# A minibinder against 4a-hydroxytetrahydrobiopterin dehydratase

The starting design is a 68-residue minibinder that lays one strand and three helices against 4a-hydroxytetrahydrobiopterin dehydratase from Alphaproteobacteria. Every structure and effect on binding here is computed, not measured.

Target: MAIAGWREENNAYVRDFKFADFSEAFAFLTRVAMLCEAHDHHAEITNIYNRVTLRLTTHDNGGISQRDEKLGNAINLLI

Starting binder: DAARAQGFTFYANPGALLKALEENFSLATLRRILEKLKKQLKTAKQPEARALLRQFIAKLERQIAKKQ

Predicted complex (target, then binder):
């Protein structure tokens, strides 16, 4: 149960992204939000200028589930 | 640009993103983001996510027009 490019940290998948500028970072975040809606599953997003950190976990599971893996794989396809 | 100095942590959903854009960014920054989203729409592969992105772009365009 692993996603390419993501690390496991505190019962979540975590991945850091760096973009050329804020506009690129925010456009990426918008695409992530659309995937979250489409998968009926959410990601915790932290954005500081050109940097994004995504954290995927399933709260009602108390940790990582297949929904996190499916969303993470879909996010990987955006890059 | 005030957004460059600030970090945001939130759960991703279209409404929250649109509100954040309206409350935190200049018209010039909104137009730049819109341009990049339109470019990304051309390469979007997942049908439902693509449809949602198109709807978001339309809403952002309306908000930008209202602020002019």
């Amino acid at each position: 149960m692993a996603i390419a490019g993501w690390r496991e940290e505190n019962n979540a998948y975590v991945r850091d992204f760096k973009f050329a500028d804020f506009s690129e970072a925010f456009a990426f975040l918008t695409r992530v939000a659309m995937l979250c809606e489409a998968h009926d599953h959410h990601a915790e997003i932290t954005n500081i200028y050109n940097r994004v950190t995504l954290r995927l976990t399933t709260h009602d599971n108390g940790g990582i589930s297949q929904r996190d893996e499916k969303l993470g794989n879909a996010i990987n396809l955006l890059i | 640009d005030a957004a460059r100095a600030q970090g945001f942590t939130f759960y991703a959903n279209p409404g929250a993103l649109l509100k954040a854009l309206e409350e935190n960014f200049s018209l010039a920054t909104l137009r730049r983001i819109l341009e990049k989203l339109k470019k990304q729409l051309k390469t979007a592969k997942q049908p439902e996510a693509r449809a949602l992105l198109r709807q978001f772009i339309a809403k952002l365009e309306r908000q930008i027009a209202k602020k002019q």

The binder's Phe8, Phe10 and Ala12 form backbone hydrogen bonds with target Asn47, Ile45 and Ala43. Its helices cover target Phe26, Thr30, Ala33 and Met34. Substitutions are always in the binder, and target residues are marked as such.

## The helices and the paired strand

What do Phe25→Leu and Lys36→Asn do to the starting design?

Prediction: Predicted binding is weaker. Phe25 originally rests against target Phe22, and Lys36 forms a salt bridge with target Glu24. Shorter side chains may miss these partners, but the new design cannot be placed reliably.

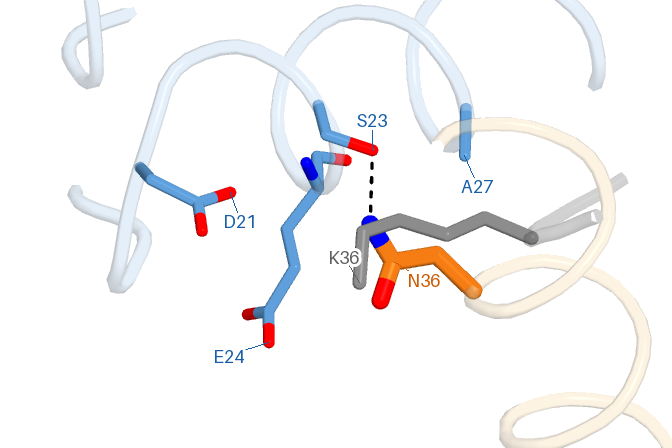
Lys36→Asn near target Ser23 and Glu24, with the old side chain gray, the new orange and the target blue. These views use one predicted model apiece and draw its polar contacts as dashes; the text goes by what most predictions agree on, which may be fewer bonds.

How does the starting design fare with Tyr11→Lys, Thr43→Arg and Leu52→Tyr?

Prediction: It is less likely to bind, by the model. Beforehand, Tyr11 hydrogen-bonds to target His59, Leu52 meets target Met34 and Glu37, and Thr43 has no regular partner. The altered complex is too uncertain to show which substitution matters.

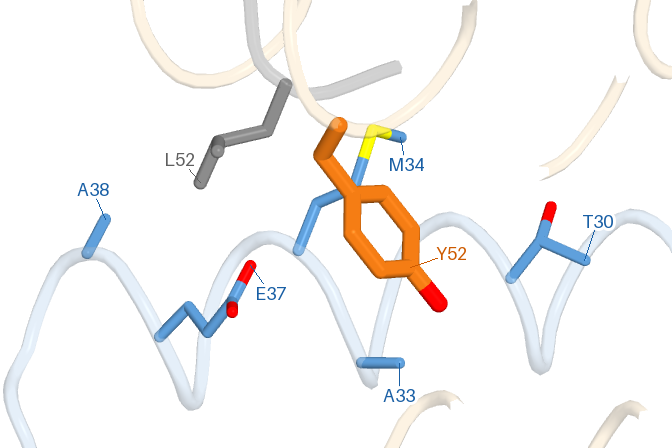
Leu52→Tyr beside target Met34, Glu37 and Ala38.

What follows from Gly7→Gln and Leu17→Ile?

Prediction: Predicted affinity rises sharply, making this the best design so far. Just before the strand, Gln7 lies against target Thr46 and Ile48, where glycine made little contact. In the first helix, Ile17 keeps target Phe26 and Ala33 while exchanging target Thr30 for Leu29. Either the added side chain or the reshaped hydrophobic contact could help.

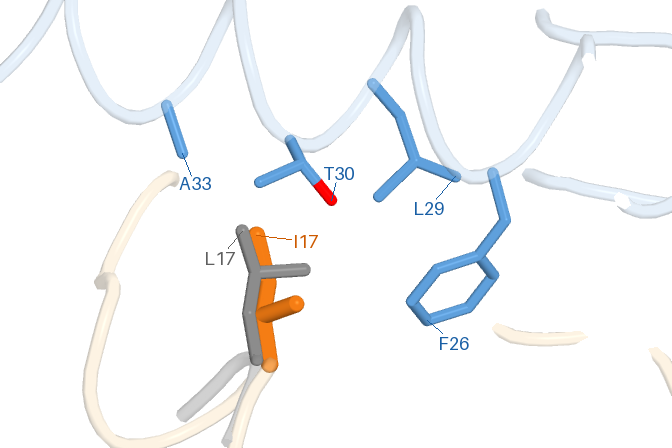
Leu17→Ile among target Phe26, Leu29, Thr30 and Ala33.

What if that design takes Arg4→Lys, Tyr11→Lys and Thr43→Arg?

Prediction: The predicted effect is positive, and all three are kept. Lys4 retains target Tyr49, Lys11 gives up target Glu44, and Arg43 only grazes the target. Gln40 gains a hydrogen bond to target Arg31, while Thr9 loses one to target Thr46. These exchanges do not clearly explain the gain.

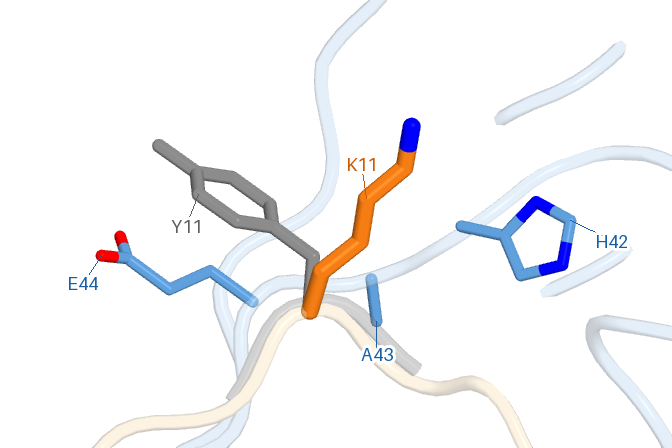
Tyr11→Lys near target His42, Ala43 and Glu44.

## The loops and helical faces

How do Ala3→Asp and Thr29→Gln affect binding?

Prediction: Predicted affinity falls, so neither is kept. Both original residues touch target Phe22. Asp3 still does, but Gln29 in the second helix does not, perhaps because a longer polar side chain settles poorly against that ring.

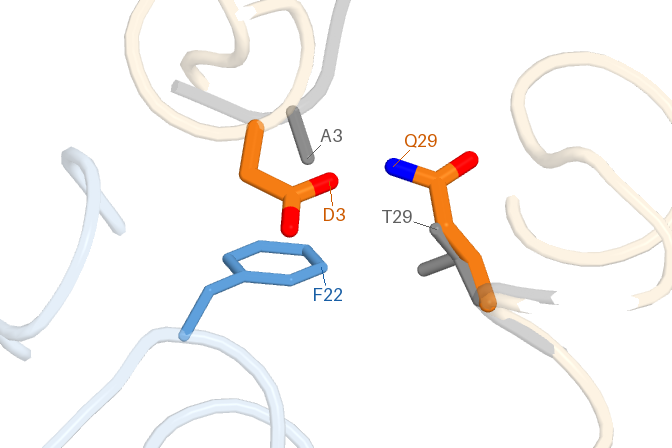
Ala3→Asp and Thr29→Gln around target Phe22.

What happens with Phe8→Leu, Pro14→Ile and Ala49→Met?

Prediction: This design is much less likely to bind, by the model, and is set aside. Pro14 and Ala49 both border target Met34, where larger side chains may be crowded, while Phe8 pairs through its backbone. Without a dependable new structure, crowding remains a guess.

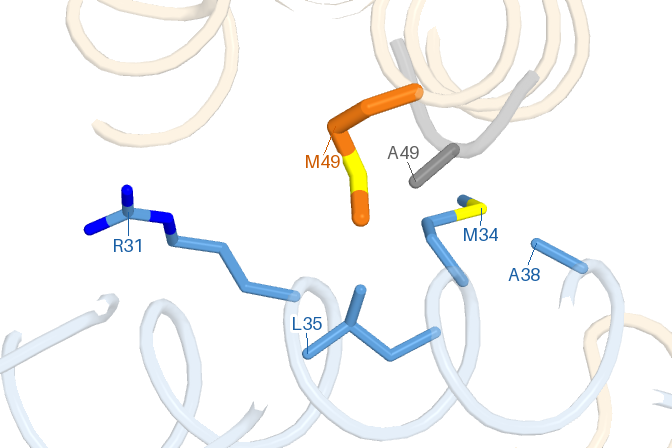
Ala49→Met beside target Met34 and Leu35.

What comes of Thr9→Ser, Ala12→Pro and Glu48→Asp?

Prediction: The predicted effect is strongly negative. Pro12 keeps alanine's neighbours but loses the backbone hydrogen bond to target Ala43. Proline has no amide hydrogen to donate, making it a plausible cause. The shorter Ser9 and Asp48 also withdraw from target Glu44 and Ala38, respectively.

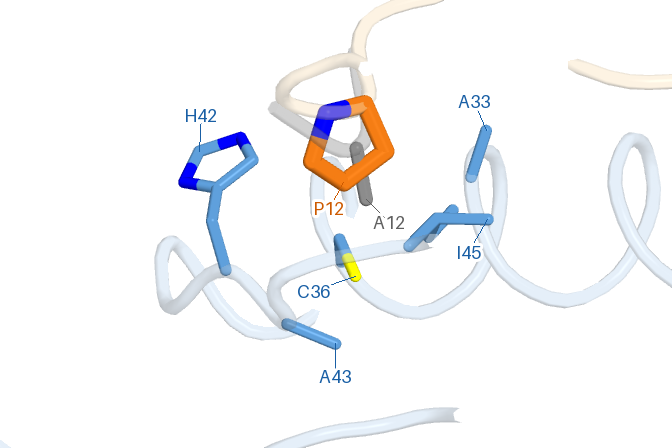
Ala12→Pro among target Cys36, Ala43 and Ile45.

How does the best design so far respond to Asn13→Ser and Lys36→Asn?

Prediction: Its predicted binding becomes weaker, and the pair is dropped. Loop position 13 skims the target either way. Lys36 touches target Ser23 here, and Asn36 adds a hydrogen bond to it and contact with target Glu24, so the contacts leave the decline unexplained.

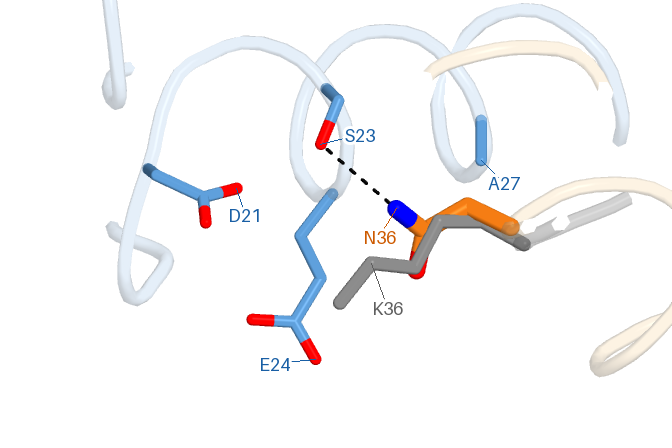
Lys36→Asn beside target Ser23 and Glu24.

What about Lys4→Thr, Lys11→Tyr and Leu37→Glu?

Prediction: Predicted affinity falls steeply. Leu37 in the second helix covers target Ala27 and Thr30, whereas Glu37 forms a salt bridge with target Arg31, and the binder shifts. A charge probably substitutes poorly for that hydrophobic cover. Thr4 also loses target Tyr49, although Tyr11 hydrogen-bonds to target His59.

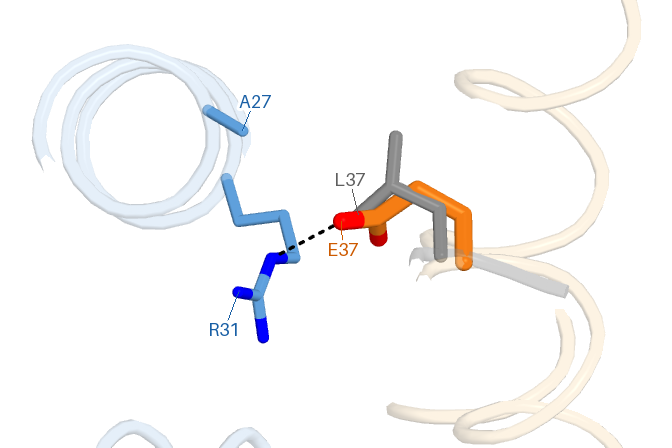
Leu37→Glu near target Ala27 and Arg31, with the old binder overlaid on the new pose.

Where do Gln6→Ile and Pro14→Ile lead?

Prediction: They lead to much weaker predicted binding. Gln6 only brushes the target, while Pro14 begins the first helix against target Met34 and Glu37. The compact proline may suit that spot, but the new arrangement is uncertain and neither substitution is isolated.

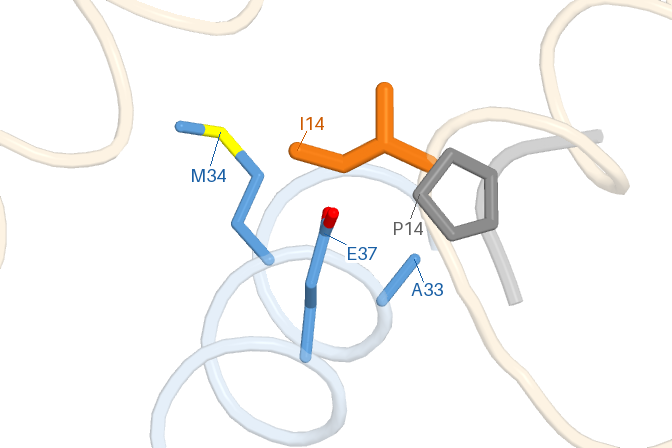
Pro14→Ile near target Ala33, Met34 and Glu37.

What is the effect of Ala3→Asp, Asn13→Ser and Ala20→Ile?

Prediction: Predicted binding is stronger, and this becomes the best design so far. Ile20 reaches from the first helix to target Phe26, which alanine did not hold, although Phe10 loses that ring. Asp3 leaves target Phe22, and Ser13 stays peripheral. The new hydrophobic contact is a likely contributor, though it is never tested alone.

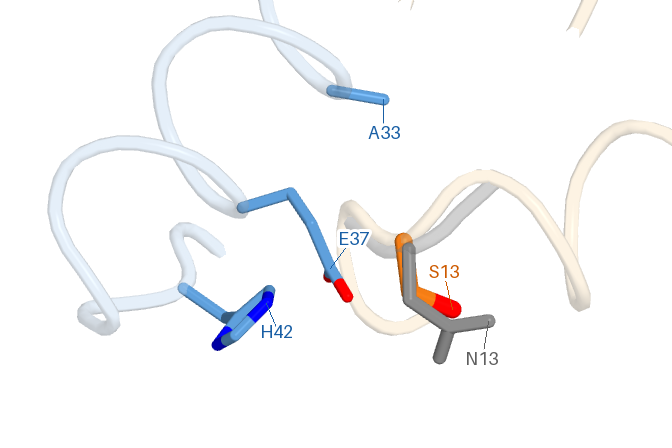
Asn13→Ser near target Ala33, Glu37 and His42.

## Along the target's helix and strand

How does that design fare with Pro14→Ile, Arg32→Lys and Leu52→Tyr?

Prediction: It is far less likely to bind, by the model. Ile14 adds a backbone hydrogen bond to target Glu37, but Lys32 nearly leaves target Ser23. Tyr52 loses target Glu37 and Ala38, and Gln46, Glu48 and Ala49 shed contacts too. Added bulk around target Met34 may displace the binder's third helix.

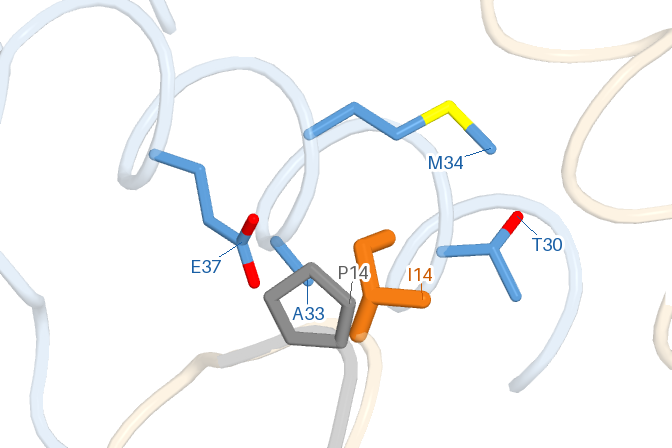
Pro14→Ile beside target Ala33, Met34 and Glu37.

What do Gln6→Ile, Gln40→Asp and Ala49→Met bring?

Prediction: They bring a large fall in predicted affinity. Position 6 stays marginal, and Asp40 adds a salt bridge with target Arg31. Met49 keeps alanine's partners, but Gln46 loses target Leu35 and Leu52 loses target Glu37, suggesting that methionine pushes its neighbours away.

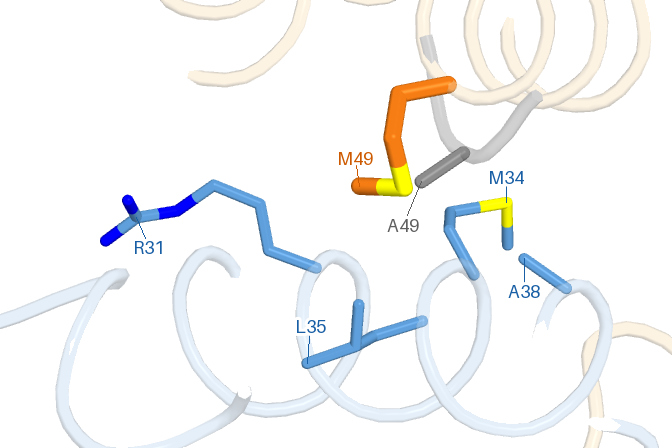
Ala49→Met among target Arg31, Met34, Leu35 and Ala38.

What changes with Phe8→His, Phe10→Tyr and Arg32→Ile?

Prediction: The predicted effect is negative. Both strand positions keep their backbone hydrogen bonds, but Tyr10 loses target Leu29, possibly because its hydroxyl suits that nonpolar spot poorly. Ile32 scarcely reaches target Ser23, which arginine rested against.

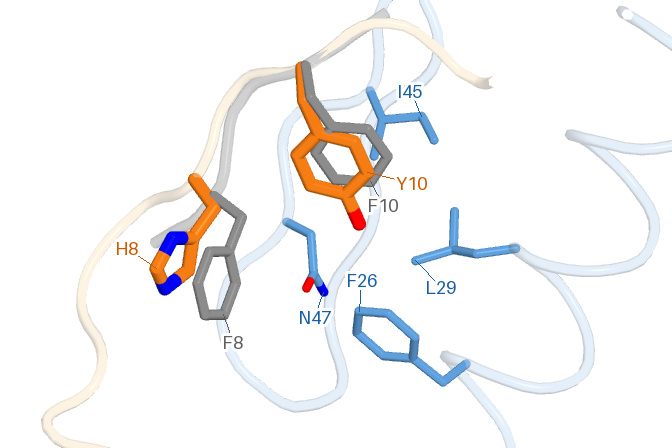
Phe10→Tyr and Phe8→His near target Leu29, Ile45 and Asn47.

How do Lys36→Ser, Gln40→Leu and Gln46→Arg compare with the best design so far?

Prediction: Predicted binding is far weaker. Ser36 replaces the salt bridge to target Glu24 with a hydrogen bond. Leu40 stays beside target Arg31 but offers it no polar group, and Arg46 loses target Leu35. Any of these could contribute.

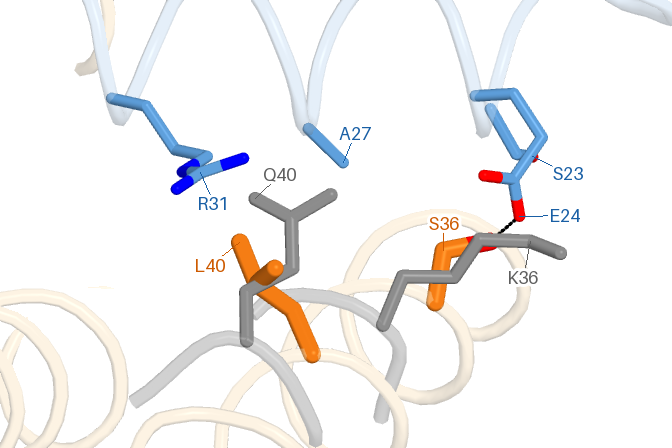
Lys36→Ser and Gln40→Leu near target Glu24 and Arg31.

What results from Gln7→Asn, Ile33→Leu and Gln40→Glu?

Prediction: Predicted affinity drops sharply. The shorter Asn7 loses target Thr46, and Leu33 trades target Ser23 for Ala27. Glu40 gains a salt bridge with target Arg31, yet Ala12 and Ile17 lose contacts, hinting at a poorer fit across the helical face.

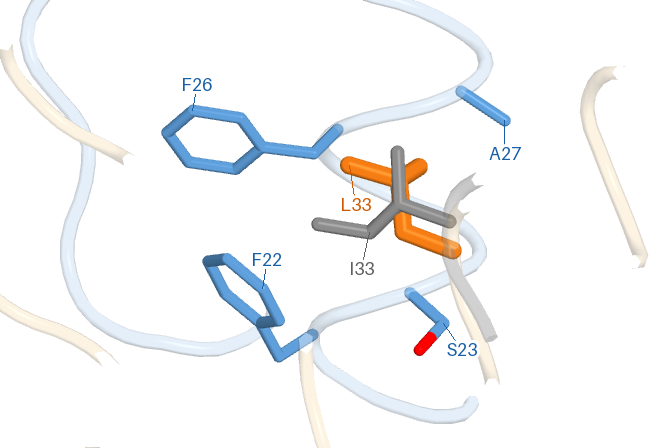
Ile33→Leu among target Ser23, Phe26 and Ala27.

## The whole interface

The best design overall carries Ala3→Asp, Arg4→Lys, Gly7→Gln, Tyr11→Lys, Asn13→Ser, Leu17→Ile, Ala20→Ile and Thr43→Arg. Its interface is modelled with confidence, and its predicted binding is much stronger than the starting design's.

Final binder: DADKAQQFTFKASPGAILKILEENFSLATLRRILEKLKKQLKRAKQPEARALLRQFIAKLERQIAKKQ

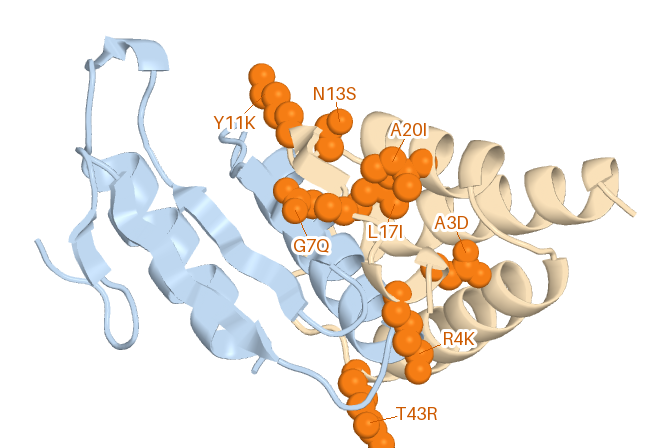
The final complex, with the target pale blue, the binder pale orange and substituted side chains as orange spheres.

The predictions favor backbone pairing through binder positions 8, 10 and 12, with Gln7 reaching the target strand and Phe10 against target Leu29 and Ile45. They favor hydrophobic side chains at 17, 20, 21, 33 and 37 over the surface around target Phe26 and Thr30. Compact Pro14 and Ala49, together with Leu52, appear to suit target Met34, while Lys36 and neutral Gln40 suit target Glu24 and Arg31.

Designs score worse with proline at 12, added bulk at 14, 49 or 52, shorter residues at 36, or acids at 37 or 40, even when those acids form salt bridges with target Arg31. Because the substitutions come in groups, each preference is an inference.